# Minibinder design against a Sporocytophaga PPC domain-containing protein

Target sequence: MESKVLSHGHETTSLLVFQEGDELISTLEKYAFDHDITSGHFEGIGAFKNVVVAFFDWDKKEYIKIPFDEQLEILSFNGDITIEDEIPKIHAHVVCGRKDGSAVGGHLVEGYVRPTLELVLYKSDKHLRRKVDPKTGVHVIDIRSSGD

Starting binder, 80 residues: LDGLSPANRRFFLEEAAELRRIVAELRAAKAAGASDAVPDRISTKALQLMLRVMARLSGQPGYDELRRGLLRRWRRVRDQ

In silico complex, binder last:
């Protein structure tokens, strides 16, 4: 286990309210680009009209995409914002409740908001960086290059 | 640009032309006084195209200079 301090008295908390028709991931990416975000974490509550999640298969070394084209309640939604080659990267996981009360979830690929989603973003002025893990091809946090 | 294969250079030029069309669409929407949601969604489309180009060309010779050029161009679009 490795660690680094990302904030020491300089953290901004922002509320982002998504509206019907917003795609959560691309809209949040644009926000991160527009505000030059280099480090952050977030959580949210709301609903989707449809979602695509993914599962990383370790044996195949690939993401398996799983679409859900139905009304969904967001039961858990959180992630982080990192910077890679001056490009903000969103990494989020979700758990959604279906109409029958069953749960589905995974790595969030895309989600269309309906009727709304409320996201709280905690950002710092530090850099939170990723690198490619050569064993898996997954982008993982690089502690050694982070925190400045 | 000089580090790209002919196929990747063609890909980049085709996507650059599409990006110019999206930027023209954005300017037209702003000039028409469209609601804030319309320009915002058009510029999100432009950003997604730029991110796809960078993902395709990542690791290729000359990518670092191409990436910096694309980010400079995006910042100009953002600041308009």
């Amino acid at each position: 286990m490795e660690s680094k301090v990302l904030s020491h008295g300089h953290e901004t908390t922002s509320l982002l309210v998504f509206q019907e028709g917003d795609e959560l991931i691309s809209t949040l990416e644009k926000y991160a680009f527009d505000h030059d975000i280099t480090s952050g974490h977030f959580e949210g509550i709301g609903a989707f009209k449809n979602v695509v999640v993914a599962f990383f298969d370790w044996d195949k070394k690939e993401y398996i995409k799983i679409p859900f084209d139905e009304q969904l309640e967001i039961l858990s939604f959180n992630g982080d914002i990192t910077i890679e080659d001056e490009i903000p990267k969103i990494h989020a996981h979700v758990v959604c409740g279906r109409k029958d009360g069953s749960a589905v979830g995974g790595h969030l690929v895309e989600g269309y908001v309906r009727p709304t989603l409320e996201l709280v973003l905690y950002k710092s002025d530090k850099h939170l960086r990723r690198k490619v893990d050569p064993k898996t091809g997954v982008h993982v946090i690089d502690i050694r290059s982070s925190g400045d | 640009l000089d580090g790209l294969s002919p196929a990747n250079r063609r890909f980049f030029l085709e996507e650059a032309a599409e990006l110019r069309r999206i930027v023209a669409e954005l300017r037209a929407a702003k000039a028409a006084g469209a609601s804030d949601a319309v320009p915002d969604r058009i510029s999100t489309k432009a950003l997604q195209l730029m991110l796809r180009v960078m993902a395709r060309l990542s690791g290729q010779p000359g990518y670092d200079e191409l990436r910096r050029g694309l980010l400079r161009r995006w910042r100009r679009v953002r600041d308009q």

The target is a PPC domain-containing protein from Sporocytophaga, and the sequence shown may be one domain of it. The site comprises helical residues Glu29, Lys30, Phe33 and Asp34, strand residues Ile87, Pro88 and Arg129, and loop residues Asp36, Asp85 and Glu86.

Every structure and outcome here comes from computational prediction, with nothing measured in the lab. Each design mutates the working design, meaning the best so far, and is compared with it. Mutations always refer to the binder.

## Along the binder's helices

Design 1 combines E15Q in helix 1 with R67M in helix 3. The starting binder has no reliable placement on the target, so contacts cannot be assigned to Glu15, Arg67 or any of its other residues. The design ranks lower. It trades charged side chains for neutral ones, but its placement is also uncertain and offers no explanation.

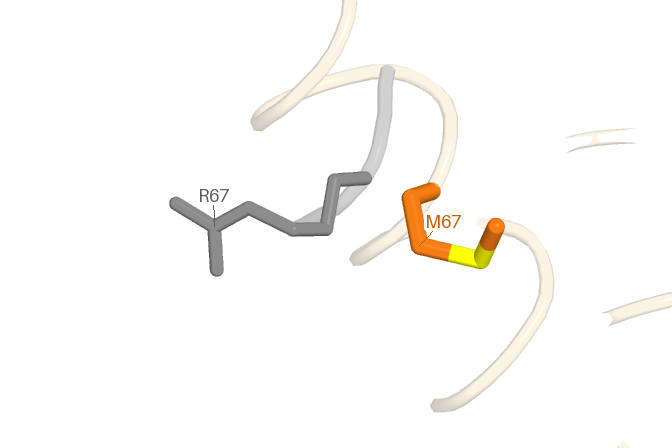
R67M, with the old binder laid onto the new pose, the old side chain gray and the new one orange; target residues, blue in close-ups, are too distant to draw here. Each close-up shows one of several predicted models, with close polar atoms joined by dashes; the discussion ignores those that don't recur across predictions.

Design 2 pairs R67M with Q48E, which turns a helix 2 amide into an acid. Neither original residue has a known partner. Predicted affinity decreases, and the model still cannot settle where the binder sits.

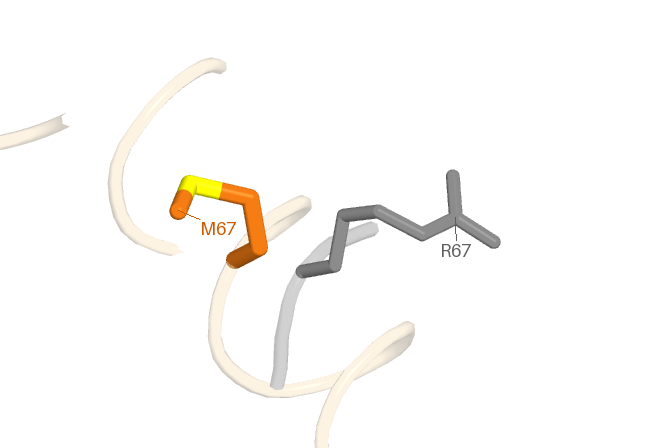
R67M, with the old binder superimposed on the new pose and no target residue near enough to show.

Design 3 makes R41H and M50L, replacing long, flexible helix 2 side chains whose contacts are unknown. It scores below the working design. The position of the new side chains against the target is too doubtful to suggest why.

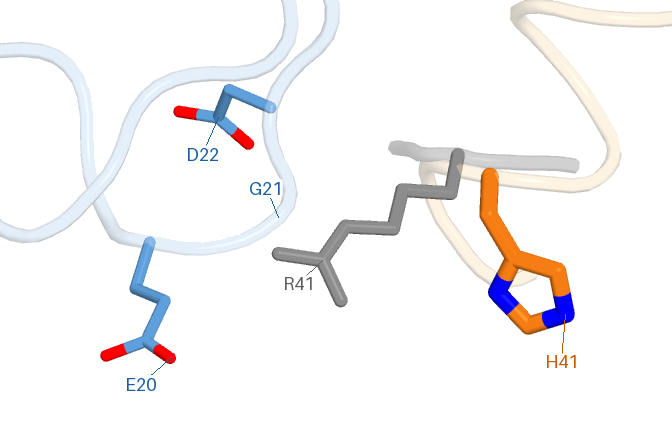
R41H, shown with target Glu20, Gly21 and Asp22.

Design 4 carries R41I and L51E, removing a positive charge from helix 2 and adding a negative one further along. It ranks lower, with no dependable interface from which to read a cause.

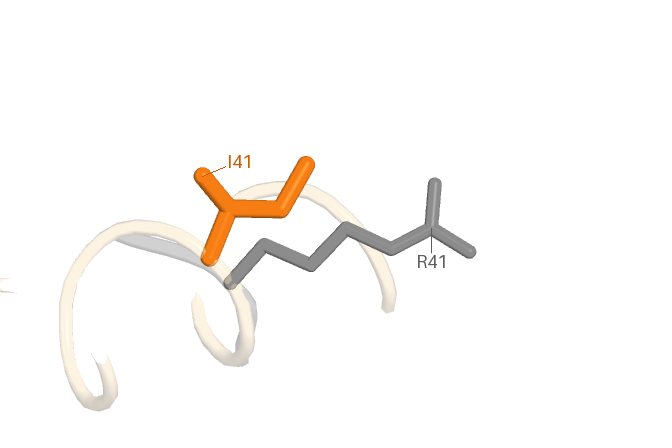
R41I, with the old binder overlaid on the new pose and no target residue within drawing distance.

Design 5 changes helix 3, where L71A shortens a hydrophobic side chain and R78Y exchanges a charge for an aromatic ring. Predicted affinity decreases. The docking remains unresolved, and either mutation could be responsible.

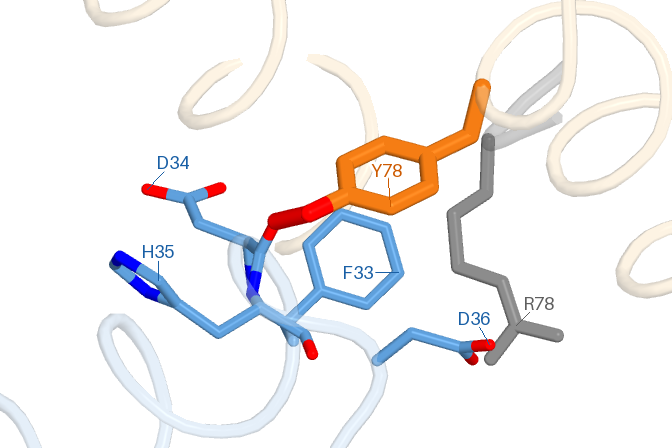
R78Y with target Phe33, Asp34, His35 and Asp36, the old binder laid onto the new pose.

## Binder helix 2, the loop before it and helix 3

Design 6 introduces L47Q and R75V, making a helix 2 position polar and a helix 3 position hydrophobic. It scores below the working design. Valine is generally a poorer helix former than arginine, but there are no trustworthy contacts to account for the result.

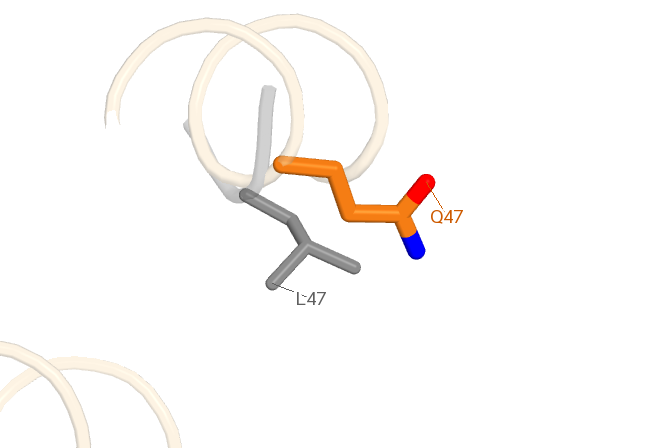
L47Q, with the old binder superimposed on the new pose and the target too far away to draw.

Design 7 uses R41W and Q48M to put bulky, largely nonpolar side chains on helix 2 in place of polar ones. It ranks lower. The added hydrophobic surface does not give the binder a definite place on the target.

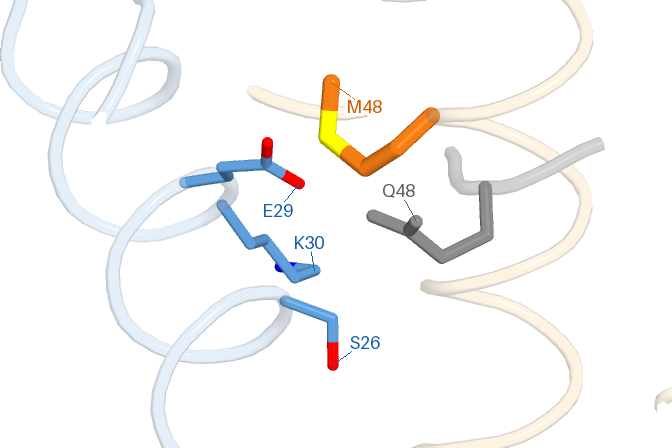
Q48M, shown with target Ser26, Glu29 and Lys30.

Design 8 makes R41N and L51P, both in helix 2. Predicted affinity decreases, and the placement stays ambiguous. Proline cannot donate a backbone hydrogen bond and may distort the helix, although design 4 also loses ground at these positions without one.

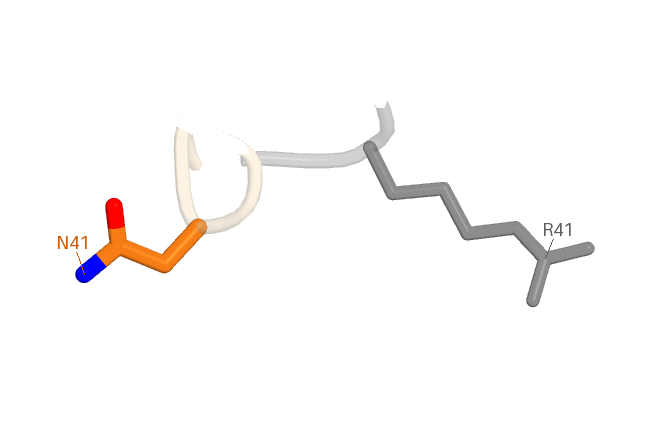
R41N, with the old binder overlaid on the new pose and no target residue close enough to appear.

Design 9 combines P39F, in the loop before helix 2, with the charge-preserving R75K in helix 3. It scores below the working design, which is still the starting sequence. The modelled complex is too uncertain to supply a reason.

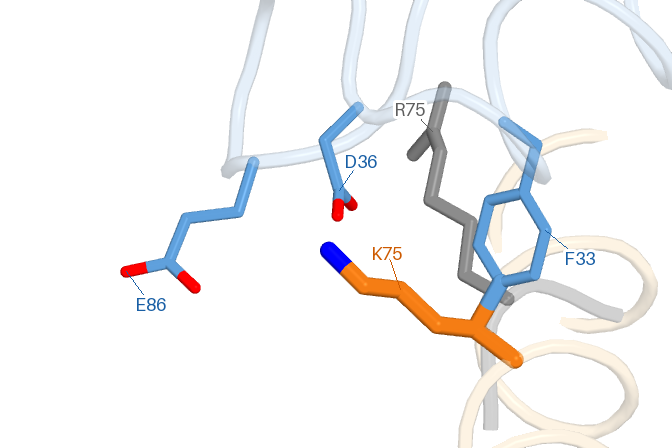
R75K with target Phe33, Asp36 and Glu86, the old binder laid onto the new pose.

Design 10 combines L47F in helix 2 with R67M in helix 3, again replacing residues with no assignable contacts. Predicted affinity increases greatly, and this becomes the working design, carrying both mutations forward.

The binder now has a well-defined position. Its Phe47 lies against target Glu29, Lys30 and Phe33, while its Met67 rests on target Glu86 and Ile87. An aromatic ring suits the first patch because it can meet another ring as well as the aliphatic stems of glutamate and lysine. Flexible, nonpolar methionine can similarly fit against an isoleucine. Since R67M also appears in the lower-ranking designs 1 and 2, the gain probably depends on Phe47, alone or together with Met67. Neither mutation is tested by itself.

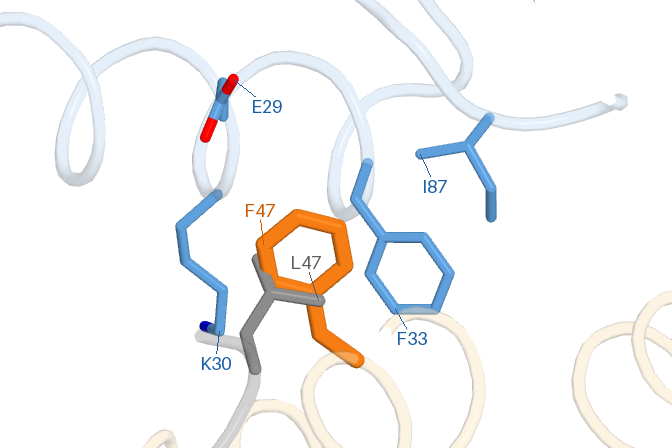
L47F, shown with target Glu29, Lys30, Phe33 and Ile87.

## Around target Phe33 and the acidic loops

Design 11 makes Y63F and R75K in helix 3. In the working design, Tyr63 sits against target Asp85 and hydrogen-bonds to its backbone, and Arg75 forms a salt bridge with target Asp36. The design ranks far lower.

Binder Phe63 still touches target Asp85, but the hydrogen bond disappears with the hydroxyl. Binder Lys75 keeps the salt bridge, and binder Met50 gains contact with target Ile87. The lost hydrogen bond is the likeliest cause, since a directional bond to the backbone could help fix helix 3 against the target loop. A contribution from R75K cannot be excluded.

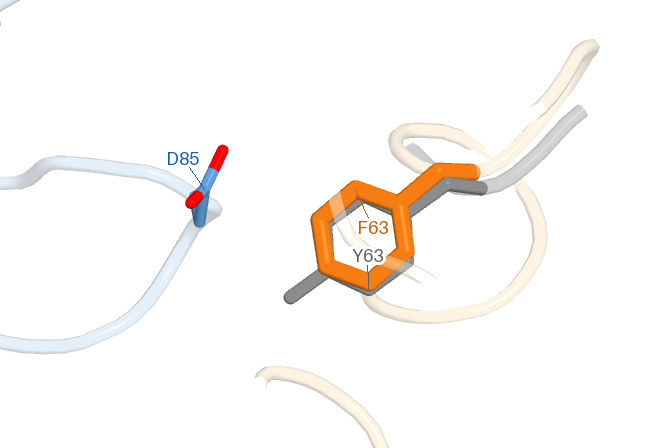
Y63F, shown with target Asp85.

Design 12 carries A46D and R75H. Binder Ala46, in helix 2, touches target Phe33, and binder Arg75 pairs with target Asp36. Predicted affinity decreases sharply, and the binder can no longer be placed reliably.

The former contacts suggest that either mutation could hurt. Aspartate brings a charge to a spot where a methyl group meets an aromatic ring. Histidine is shorter than arginine and mostly uncharged at neutral pH, making it a poor substitute in a salt bridge.

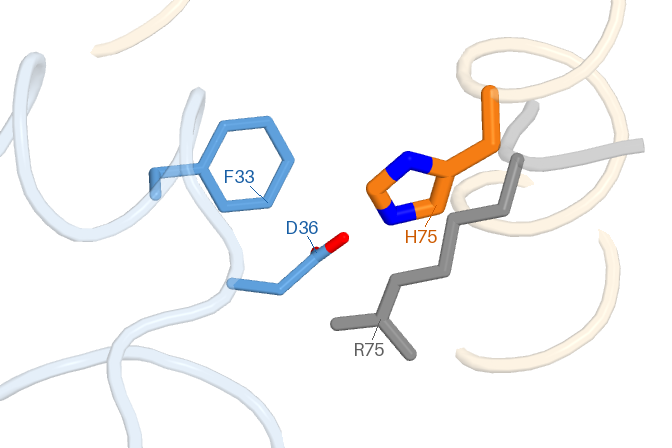
R75H, shown with target Phe33 and Asp36.

Design 13 introduces Y63L and L71F in helix 3. Tyr63 supplies the hydrogen bond to the backbone of target Asp85, and Leu71 leans on target Glu86. The design scores far below the working design.

Binder Leu63 makes no lasting contact with the target. Binder Phe71 reaches target Phe33 as well as Glu86, and a close approach of like charges between binder Asp64 and target Glu86 goes away. Those changes look helpful, so the drop more plausibly reflects the loss of Tyr63. This fits design 11, where a different replacement also removes the hydrogen bond, though both designs include a second mutation.

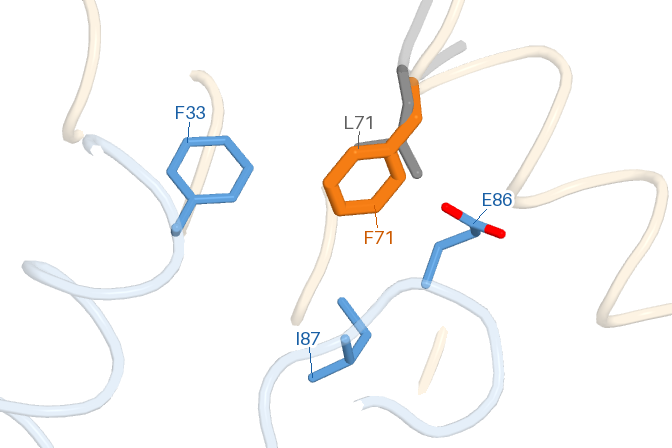
L71F, shown with target Phe33, Glu86 and Ile87.

## Between target Ile87 and Asp36

Design 14 makes M54A in helix 2 and S58A in the following loop. Met54 lies across target Asp85, Ile87 and Lys89, while Ser58 only grazes Asp85. The design ranks higher and becomes the working design, so both alanines are kept.

Of the methionine's partners, binder Ala54 retains only target Ile87. Binder Ala58 settles against target Asp85, and binder Phe47 now also reaches target Pro88. Smaller side chains may let the binder seat more closely, which would explain a gain despite the contacts given up at position 54. The credit belongs to the pair, as neither is tried separately.

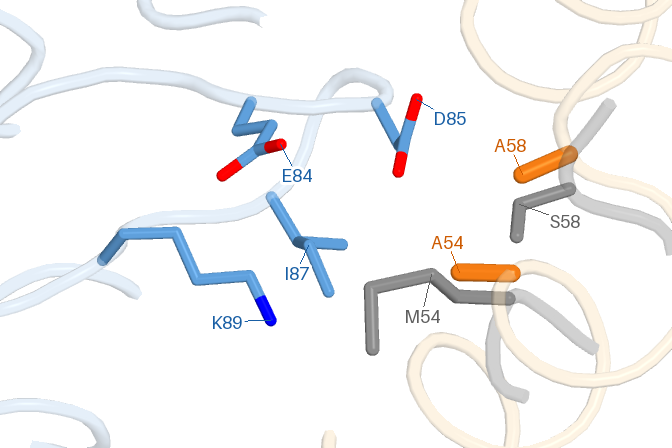
M54A and S58A, shown with target Glu84, Asp85, Ile87 and Lys89.

Design 15 pairs R10Q in helix 1 with R75K. Arg10 has no consistent target partner, while Arg75 rests against target Asp36 and forms a salt bridge with it. Predicted affinity is essentially unchanged, and the mutations are not kept.

Binder Gln10 also stays out of the interface, and binder Lys75 preserves the arginine's interactions. Either long, positive side chain therefore seems adequate opposite target Asp36. This supports Y63F as the main liability in design 11, although the two designs have different parents.

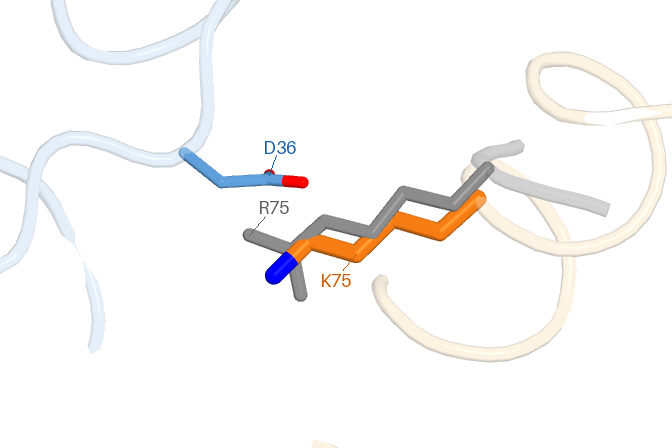
R75K, shown with target Asp36.

Design 16 combines L51K in helix 2 with R76T in helix 3. Leu51 just brushes target Ile87, and Arg76 makes no persistent contact. The design scores below the working design and is set aside.

Binder Lys51 contacts target Phe33 and forms a salt bridge with target Asp36, but the binder as a whole sits differently. A charge beside the nonpolar patch may steer it into a less favorable arrangement, so the new salt bridge is not simply an addition to the old interface. Threonine may also weaken helix 3, and the effects cannot be separated.

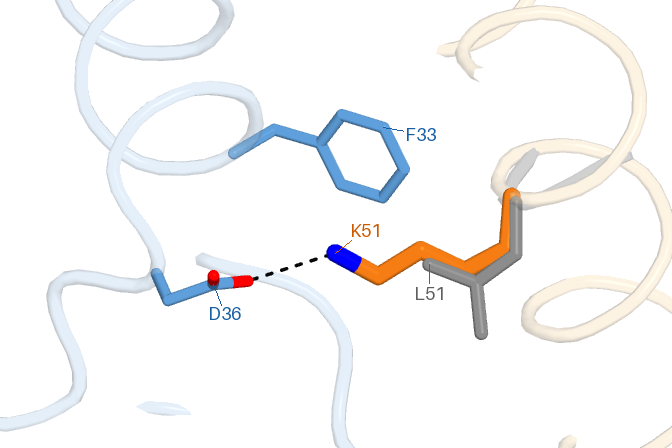
L51K with target Phe33 and Asp36, the old binder laid onto the new pose.

## The whole interface

The best design overall is design 14, which carries L47F, M54A, S58A and R67M. It ranks far higher than the starting binder, and its interface is predicted with confidence.

Final sequence: LDGLSPANRRFFLEEAAELRRIVAELRAAKAAGASDAVPDRISTKAFQLMLRVAARLAGQPGYDELMRGLLRRWRRVRDQ

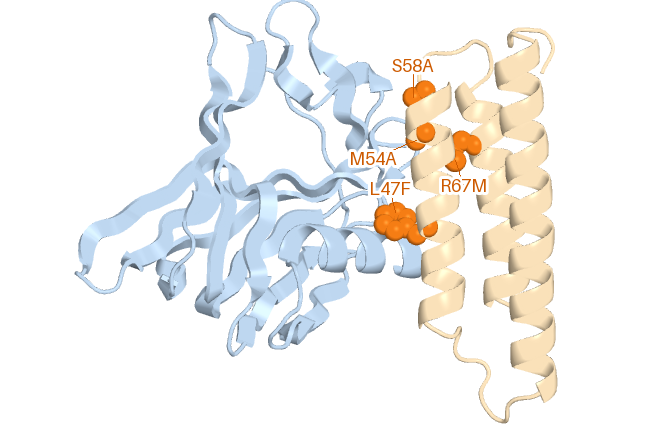
The final complex, with the target pale blue, the binder pale orange and the side chains that differ from the start as orange spheres.

The predictions favor a binder that covers target Phe33 with nonpolar side chains. Binder Ala46, Phe47, Met50 and Trp74 do this, and the aromatic ring at position 47 extends to target Glu29, Lys30 and Pro88. Along target Asp85 to Ile87, the favored binder has small residues at 54 and 58, methionine at 67 in combination with Phe47, and a tyrosine at 63 that can hydrogen-bond to the target backbone.

Around this core, the modelled interface uses complementary charges. Binder Arg75 and Arg78 pair with target Asp36, with lysine apparently acceptable at 75, and Arg78 also hydrogen-bonds to the backbone of target Asp34. Binder Arg68 pairs with target Glu86, while binder Asp40 and Ser43 engage target Lys30. Some like charges remain close, including binder Asp64 near target Glu86 and binder Asp79 near target Asp36, but mutations at those positions are untested.

The predictions argue against replacing binder Tyr63, putting a charge at 46 or 51, or giving up the positive charge at 75. Each of these cautions is inferred from paired mutations.